The target is an archaeal peptidyl-tRNA hydrolase.

Target sequence: MTMVMVTRRDLKLSVGKLAAQCGHAVMECALRAKKEIPRSLEKYRREGARKIVLTVKNLKDLELLYDQVQGYGMICHLVRDAGHTEIPSGTVTVLGIGPASRKEIDKFTSELQLH

Starting nanobody, numbered sequentially along the chain: QVQLQESGGGLVQPGSSLRLSCAASGFDFDLEPMHWVRQAPGKGPEWVSIISGFSSLTNYATSVKGRFSISRDNPSKTLYLQMNSLRPEDSAVYYCARAHIYTNDEGDIIVVIDYRGQGTQVTVSS

In silico complex, binder last:
Amino acid sequence: MTMVMVTRRDLKLSVGKLAAQCGHAVMECALRAKKEIPRSLEKYRREGARKIVLTVKNLKDLELLYDQVQGYGMICHLVRDAGHTEIPSGTVTVLGIGPASRKEIDKFTSELQLH
Amino acid sequence: QVQLQESGGGLVQPGSSLRLSCAASGFDFDLEPMHWVRQAPGKGPEWVSIISGFSSLTNYATSVKGRFSISRDNPSKTLYLQMNSLRPEDSAVYYCARAHIYTNDEGDIIVVIDYRGQGTQVTVSS
């Protein structure tokens, strides 16, 4: 079991901002998984709650990935920044995917760069 | 508060077209896949169509495929259903819905409806 956070290379987020945005994605994915797939979430947690941060080039690639993951029926969440710091309010920053099996997640993410 | 308000229904003859609208508020509309669901009198709800948050994916029930077209305008927070070549069996109350699809722990694909509107009546009669 794994969880993936996909960020945009074009945003150039600071380490602190990136960490906060990934934290939002993890929280929302875990809350939905608790409600909808509680046994899979428990397995994910038992296995050590593995998290991977990947990148896509720009907003368009992130949106396409989000649509594909939504259409597949995997737990996911797209983070929209509230505009507290570095970037405009409403900016789409991070896509959270999972928790899910590595096999399922690899279908969408195997070609993506590590952050 | 999440609100969904459908409009554009009416009484039309077979073969006619109608365009339904759904005004959304109270949530990040462009982040959510949206659906149309219909319910004829005395029947259970029937799923009609889905559009993904950024419009790259659409799908339809086989009963309407080729006749109905789903679309959305994210800036105006509006969902649409263009209905062409209407038939008497299309008569129903049509609801727009915020919903999501997931595979549950049993391996079933489930559509979970979070919210739906009050509906708009479509009646196709000669």
């Amino acid at each position: 079991m794994t969880m993936v956070m996909v960020t945009r290379r074009d945003l150039k987020l600071s380490v602190g901002k990136l960490a906060a945005q990934c934290g939002h994605a993890v929280m929302e994915c875990a809350l939905r998984a608790k409600k909808e797939i509680p046994r899979s979430l428990e397995k994910y947690r038992r296995e050590g709650a593995r998290k991977i941060v990947l990148t896509v080039k720009n907003l368009k690639d992130l949106e396409l990935l989000y649509d594909q993951v939504q259409g597949y029926g995997m737990i996911c969440h797209l983070v929209r920044d509230a505009g507290h710091t570095e970037i405009p309010s409403g900016t789409v920053t991070v896509l959270g995917i999972g928790p899910a099996s590595r096999k399922e997640i690899d279908k969408f993410t195997s070609e993506l760069q590590l952050h | 508060q999440v609100q969904l308000q459908e409009s554009g229904g009416g009484l039309v003859q077979p073969g006619s077209s109608l365009r339904l609208s759904c005004a959304a508020s109270g949530f990040d509309f462009d982040l959510e896949p949206m659906h149309w669901v219909r319910q004829a009198p005395g029947k259970g709800p029937e799923w009609v169509s889905i559009i993904s948050g950024f419009s790259s994916l659409t799908n339809y029930a086989t009963s309407v495929k080729g006749r109905f077209s789903i679309s959305r305008d994210n800036p105006s927070k509006t969902l649409y259903l263009q209905m062409n070549s209407l038939r008497p069996e299309d008569s129903a109350v049509y609801y727009c819905a915020r919903a999501h699809i997931y595979t549950n722990d049993e391996g079933d694909i489930i559509v979970v409806i979070d919210y739906r509107g009050q509906g708009t009546q479509v009646t196709v009669s000669s």

All structures and outcomes here are computed predictions, and none has been confirmed by experiment.

## Candidate 1: G53→Q

The G53→Q mutant is predicted to bind less avidly than the starting design, which remains the reference, the best design so far. In CDR2, G53 only grazes target D67 and Q70. Glutamine rests against D67, but the nanobody shifts. Although binder H100 now reaches target E36, binder D30 loses its salt bridge to target R80, and binder L31 loses both its backbone hydrogen bond to target Y66 and its contact with target L78. Making room for the long side chain apparently costs CDR1 its hold.

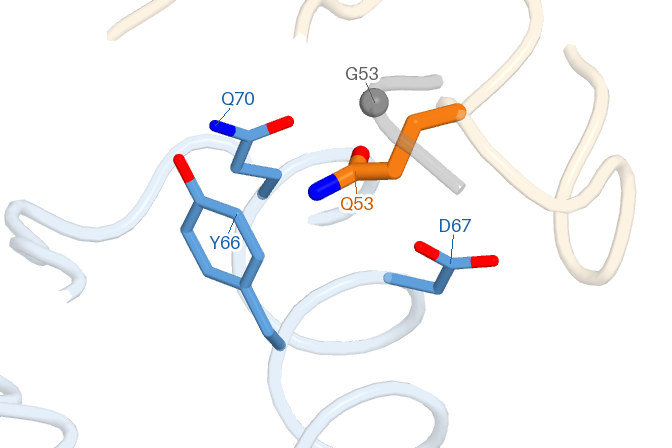
G53→Q beside target Y66, D67 and Q70, with the old side chain in gray, the new one in orange and target residues in blue. Throughout, dashed lines are the polar contacts of just the one model drawn; the text follows the consensus of the predictions, so the two can differ.

## Candidate 2: S52→I/S55→T/D105→Y

For S52→I/S55→T/D105→Y, the computed verdict is a large loss. In the reference, binder S52 hydrogen-bonds to target D67, which S55 merely brushes. D105, in CDR3, lies against target I37 and R39 and hydrogen-bonds to the backbone of R39 and S40 and to the S40 side chain. The candidate has no reliable predicted placement, so its contacts are unknown. Losing the serine hydroxyl or the aspartate carboxylate could each be costly, but the effects cannot be separated.

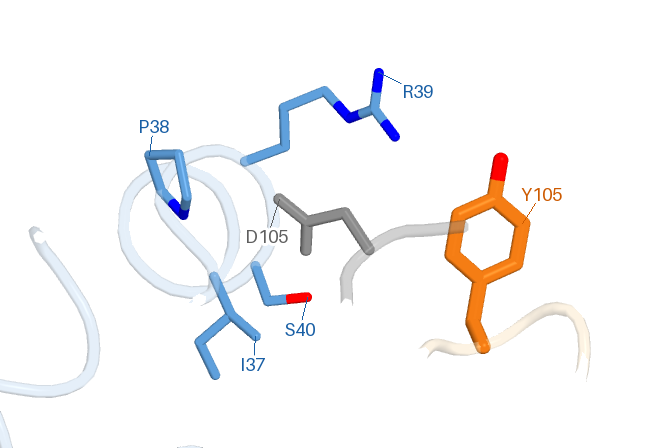
D105→Y near target I37, P38, R39 and S40, with the candidate laid onto the reference pose.

## Candidate 3: S52→E

The S52→E variant is expected to bind far less tightly than the reference. No dependable complex emerges, and here one mutation is responsible. Serine can donate a hydrogen bond to target D67, whereas glutamate would bring a longer, negatively charged side chain up to that carboxylate. The lost bond and charge repulsion are the likely causes.

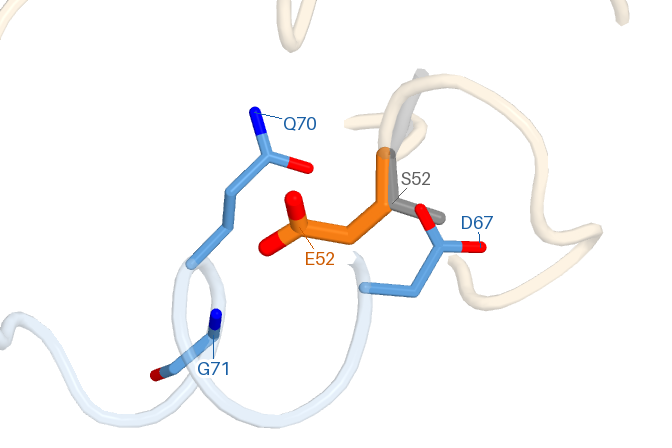
S52→E superimposed on the reference pose, near target D67, Q70 and G71.

## Candidate 4: S52→D/G53→E

The S52→D/G53→E mutant is predicted to bind far less avidly than the reference. Its position on the target is again uncertain. Two acidic side chains replace the serine that bonds to target D67 and the glycine beside it. As with candidate 3, the result suggests that this part of the target helix tolerates added negative charge poorly.

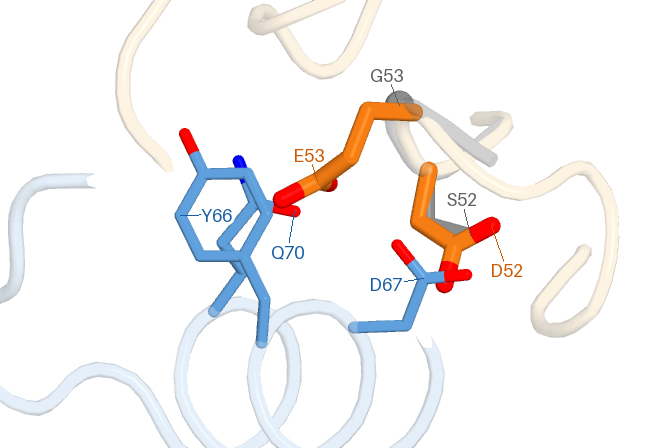
S52→D/G53→E laid onto the reference pose, with target Y66, D67 and Q70.

## Candidate 5: N104→R

For N104→R, the computed verdict is neutral, and the reference stands. Binder N104 lies at the fringe of target E36 and I37, and arginine only skims I37, forming no salt bridge with E36. A backbone hydrogen bond appears between binder G53 and target Q70, without evident benefit. Placing a positive charge near an acidic residue does not ensure that they pair.

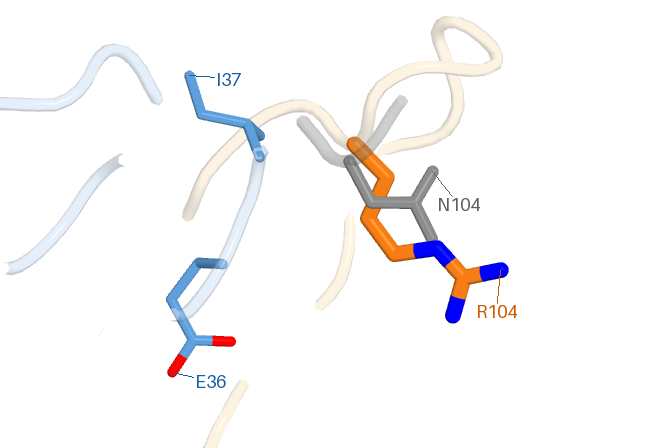
N104→R beside target E36 and I37.

## Candidate 6: T103→I

The T103→I variant is expected to bind more tightly than the reference, and takes its place. This CDR3 position makes a backbone-to-backbone hydrogen bond with target G73 both before and after the mutation. Isoleucine keeps threonine's branched shape but is nonpolar, which may suit the surface of this target loop. A salt bridge also appears between binder D28 and target R80, though the local contacts do not explain how.

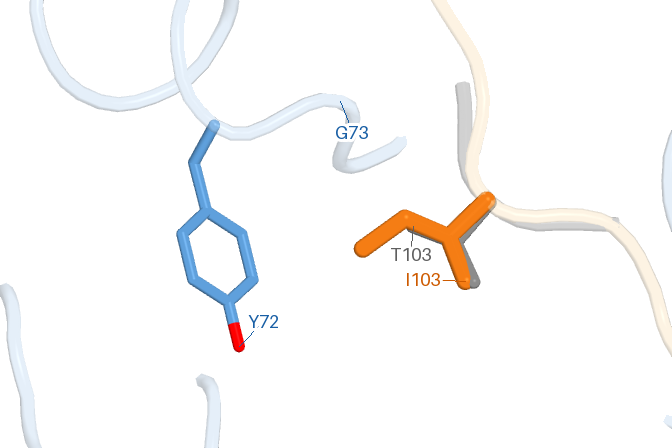
T103→I beside target Y72 and G73.

## Candidate 7: P33→A/S55→G

The P33→A/S55→G mutant is predicted to bind more avidly than the reference, and both mutations carry forward. In CDR1, alanine gives up most of proline's contact with target Q70, while the backbone of binder L31 gains a hydrogen bond to that residue. In CDR2, G55 forms a backbone hydrogen bond to target D67, which serine scarcely reached. Glycine's flexibility may let the loop turn toward D67, but neither mutation is tested alone.

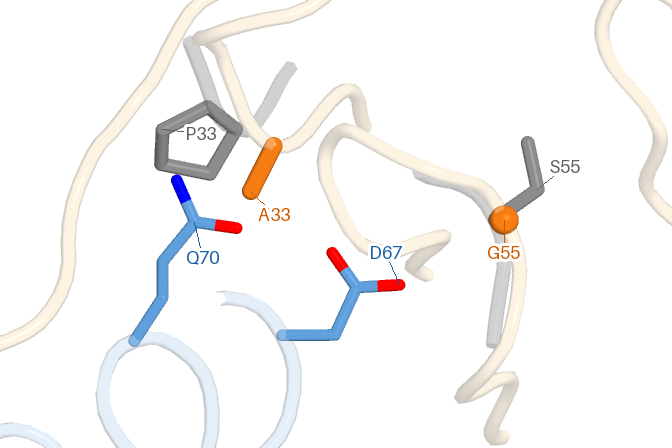
P33→A/S55→G with target D67 and Q70.

## Candidate 8: L31→F/A33→P/G53→A

For L31→F/A33→P/G53→A, the computed verdict is a gain, making this the new reference. Binder L31 packs only against target L78. Phenylalanine spreads across target Y66, L78, R80 and V92 while keeping the backbone bonds to Y66 and Q70, so its broad ring seems well suited to this patch between helix and strand.

The restored P33 again rests on target Q70. Binder A53 keeps glycine's backbone bond to target D67, loses the one to Q70 and adds contact with Y66. Binder I103 also settles against target G73. Fuller packing plausibly explains the gain, which belongs to the mutations as a group.

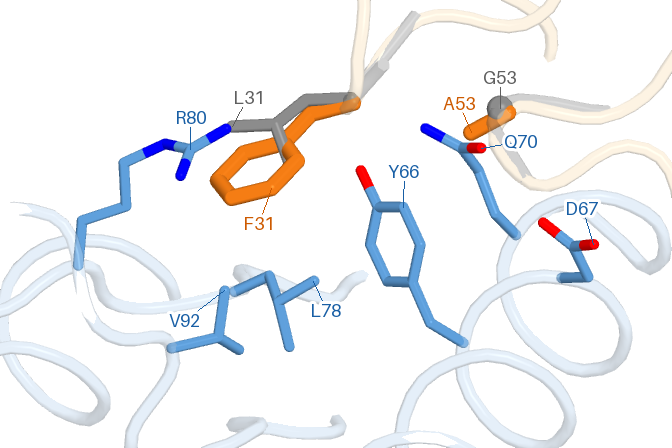
L31→F and G53→A among target Y66, D67, Q70, L78, R80 and V92.

## Candidate 9: F31→D/P33→N/Y102→R

The F31→D/P33→N/Y102→R variant is expected to bind far less tightly than the reference. Binder D31 retains the backbone bonds but exchanges the ring's packing for a salt bridge to target R80, and N33 only brushes target Q70 and G71. Binder R102 forms a salt bridge with target E36, where tyrosine simply packed, but also approaches the like charge of target R32. Binder D28 loses its bridge to R80, and G55 its bond to target D67. The new charge pairs apparently cannot repay these losses.

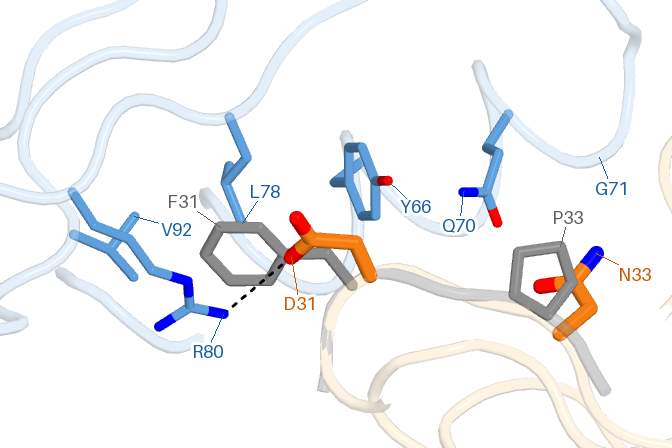
F31→D and P33→N with target Y66, Q70, G71, L78, R80 and V92.

## Candidate 10: D28→S/P33→H/D105→F

The D28→S/P33→H/D105→F mutant is predicted to bind far less avidly than the reference. Binder H33 adds hydrogen bonds to target Q70 and the backbone of G71. However, S28 cannot keep the salt bridge to target R80, and F105 lies against target R39 and S40 with none of aspartate's hydrogen bonds. Binder S56 also loses its packing against target D67. Removing the two carboxylates probably outweighs whatever histidine contributes.

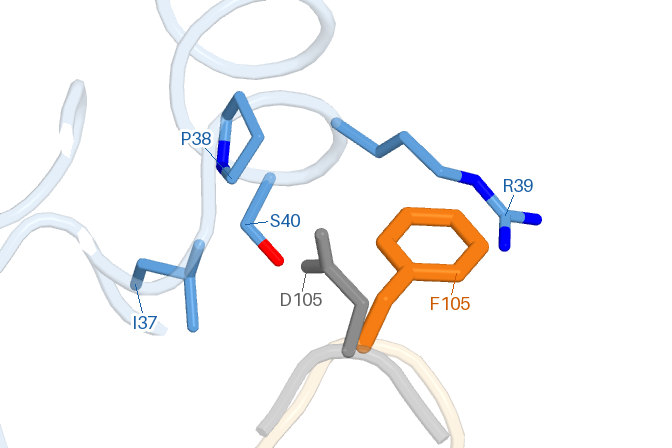
D105→F beside target I37, P38, R39 and S40.

## Candidate 11: F31→L/S52→F/A53→G

For F31→L/S52→F/A53→G, the computed verdict is a loss. Binder L31 no longer covers target R80 and V92, and G53 gives up alanine's contact with target Y66. Binder F52 lies across target D67, Q70 and G71 but lacks serine's hydrogen bond. A bulky residue can thus fit at position 52 in this modelled complex, although its effect cannot be separated from the reduced packing at 31 and 53.

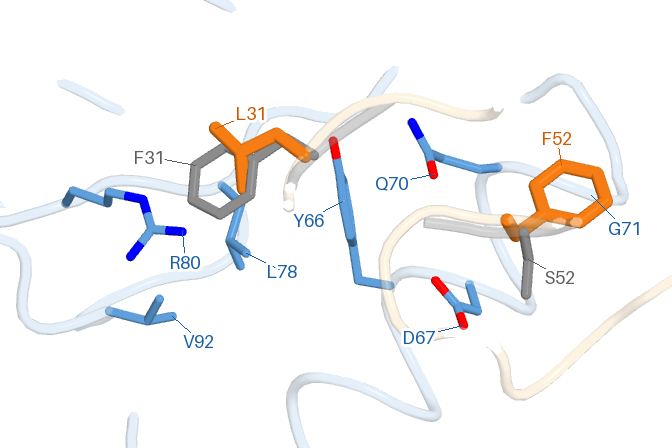
F31→L and S52→F with target Y66, D67, Q70, G71, L78, R80 and V92.

## Candidate 12: S52→R/F54→D/D105→Q

The S52→R/F54→D/D105→Q variant is expected to bind far less tightly than the reference. It yields no trustworthy pose, so only the old contacts offer clues. Binder F54 covers target E63, Y66, D67 and L78, and aspartate would replace that ring with a negative charge near two acidic residues. The S52 hydroxyl and the D105 charge also disappear. Any attraction between binder R52 and target D67 seems insufficient to compensate.

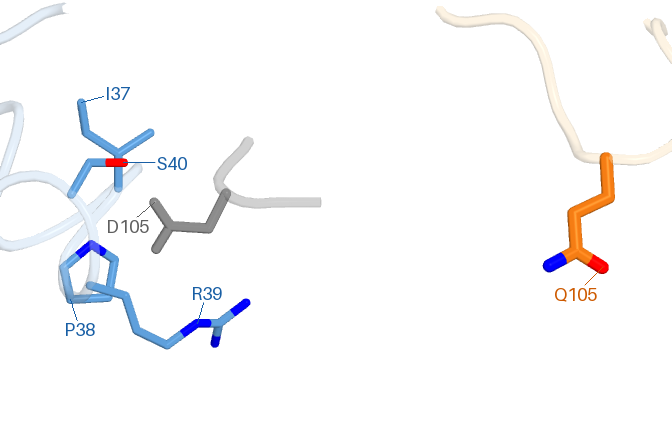
D105→Q superimposed on the reference pose, near target I37, P38, R39 and S40.

## Candidate 13: P33→A/A99→S

The P33→A/A99→S mutant is predicted to bind much as the reference does, and is not retained. Alanine again loosens the contact with target Q70, and binder I103 loses its packing against target G73. Binder position 99 makes no consistent target contact as either residue. The lost packing therefore appears to matter little.

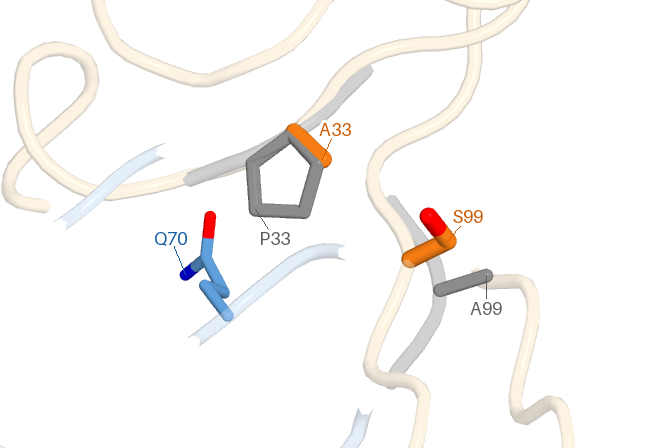
P33→A/A99→S with target Q70.

## Candidate 14: L57→I/Y102→F/D105→K

For L57→I/Y102→F/D105→K, the computed verdict is a large loss. Binder I57 keeps leucine's contact with target D67 and adds Q68, but much of CDR3 disengages. F102 loses tyrosine's contact with target E36, K105 retains none of aspartate's network, and binder E106 loses its salt bridge to target R39. Lysine is a plausible cause, though not an isolated one, since its side chain cannot accept hydrogen bonds and would repel R39.

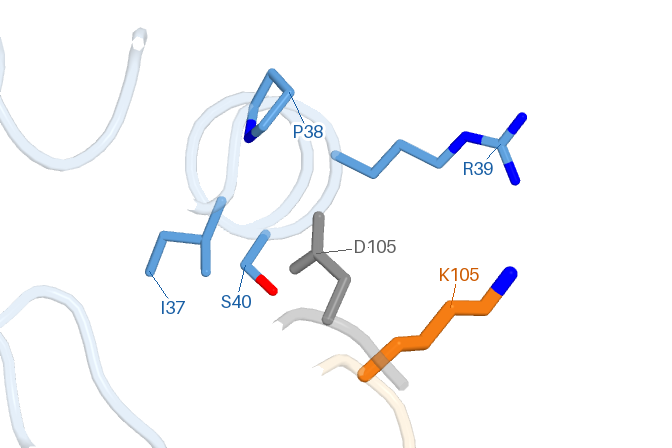
D105→K with target I37, P38, R39 and S40.

## Candidate 15: H100→K

The H100→K variant is expected to bind about as well as the reference, which stays unchanged. Binder H100 has no stable contact with the target. Lysine comes near target K35, yet the like charges bring no clear penalty, perhaps because both flexible side chains can turn toward solvent.

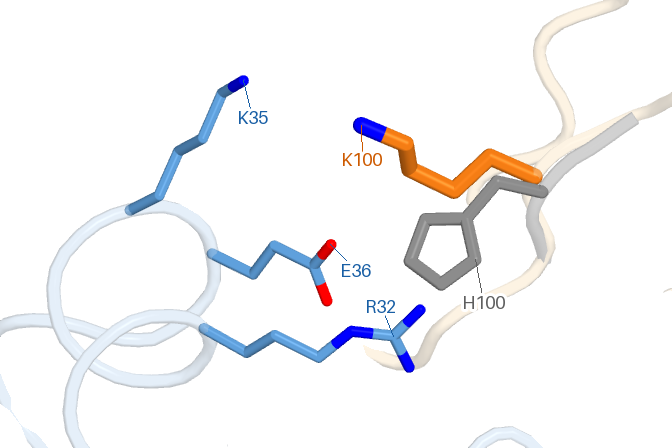
H100→K near target R32, K35 and E36.

## Candidate 16: F31→E/A53→V/D105→E

The F31→E/A53→V/D105→E mutant is predicted to bind far less avidly than the reference. Binder E31 forms a salt bridge with target R80 but loses the ring's packing and the backbone bonds to target Y66 and Q70, while binder D28 loses its own bridge to R80. V53 preserves alanine's contacts, and E105 preserves aspartate's and adds a salt bridge to target R39. The contacts point toward position 31, as in candidate 9, though strain from the other two larger side chains cannot be excluded.

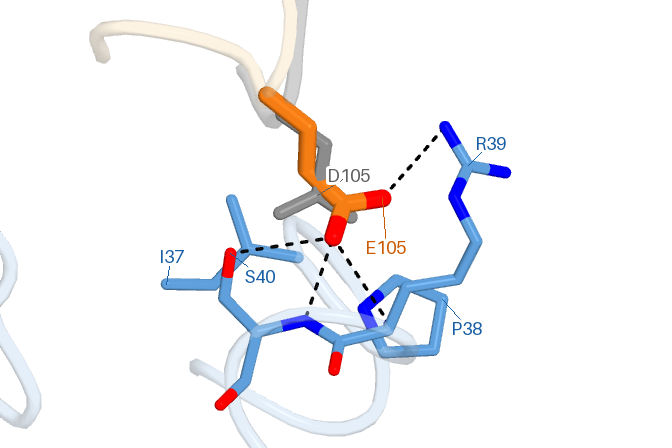
D105→E beside target I37, P38, R39 and S40.

## Candidate 17: S56→M/H100→Y/N104→F

For S56→M/H100→Y/N104→F, the computed verdict is a large loss. The candidate cannot be placed on the target with confidence. In the reference, binder S56 hydrogen-bonds to target D67 through both backbone and side chain, whereas H100 and N104 make little contact. Losing the serine hydroxyl is the simplest explanation, but the two new aromatic residues might also reshape CDR3.

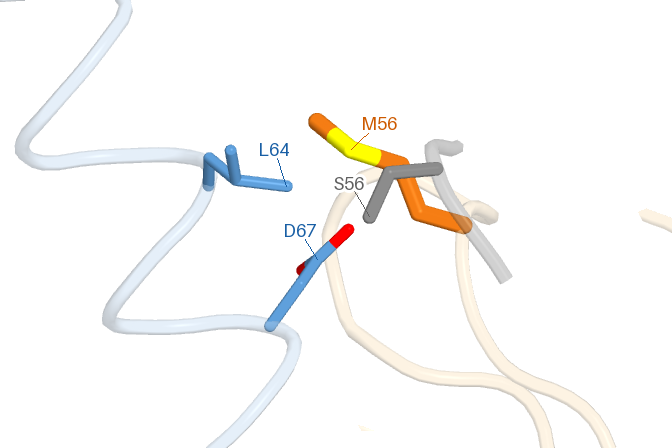
S56→M laid onto the reference pose, near target L64 and D67.

## What the predictions favor

The best design is candidate 8, which is predicted to bind far better than the start and differs from it by L31→F/G53→A/S55→G/T103→I.

Final sequence: QVQLQESGGGLVQPGSSLRLSCAASGFDFDFEPMHWVRQAPGKGPEWVSIISAFGSLTNYATSVKGRFSISRDNPSKTLYLQMNSLRPEDSAVYYCARAHIYINDEGDIIVVIDYRGQGTQVTVSS

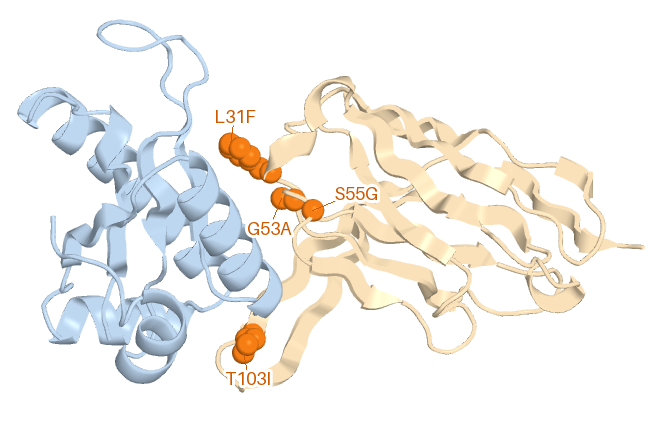
The final complex, with the target in pale blue, the binder in pale orange and side chains that differ from the start as orange spheres.

In this confidently modelled interface, CDR2 gathers around target D67. The predictions favor small hydrogen-bond donors at binder positions 52 and 56, small residues at 53 and 55, and an aromatic ring at 54. In CDR1, they favor phenylalanine at 31 over target Y66, L78, R80 and V92, with binder D28 and D30 supplying the charges that pair with R80.

In CDR3, they favor nonpolar isoleucine at 103 against target Y72 and G73, and an acidic hydrogen-bond acceptor at 105 for target R39 and S40. Binder Y102 and E106 add contacts with target E36 and R39, respectively. Binder positions 33, 99, 100 and 104 appear to allow some variation.

The predictions argue against acidic residues facing target D67, a long side chain at binder position 53, and aromatic or positive replacements for D105, although much of this evidence comes from combined mutations. They also disfavor candidates that exchange the aromatic packing at position 31 for a salt bridge.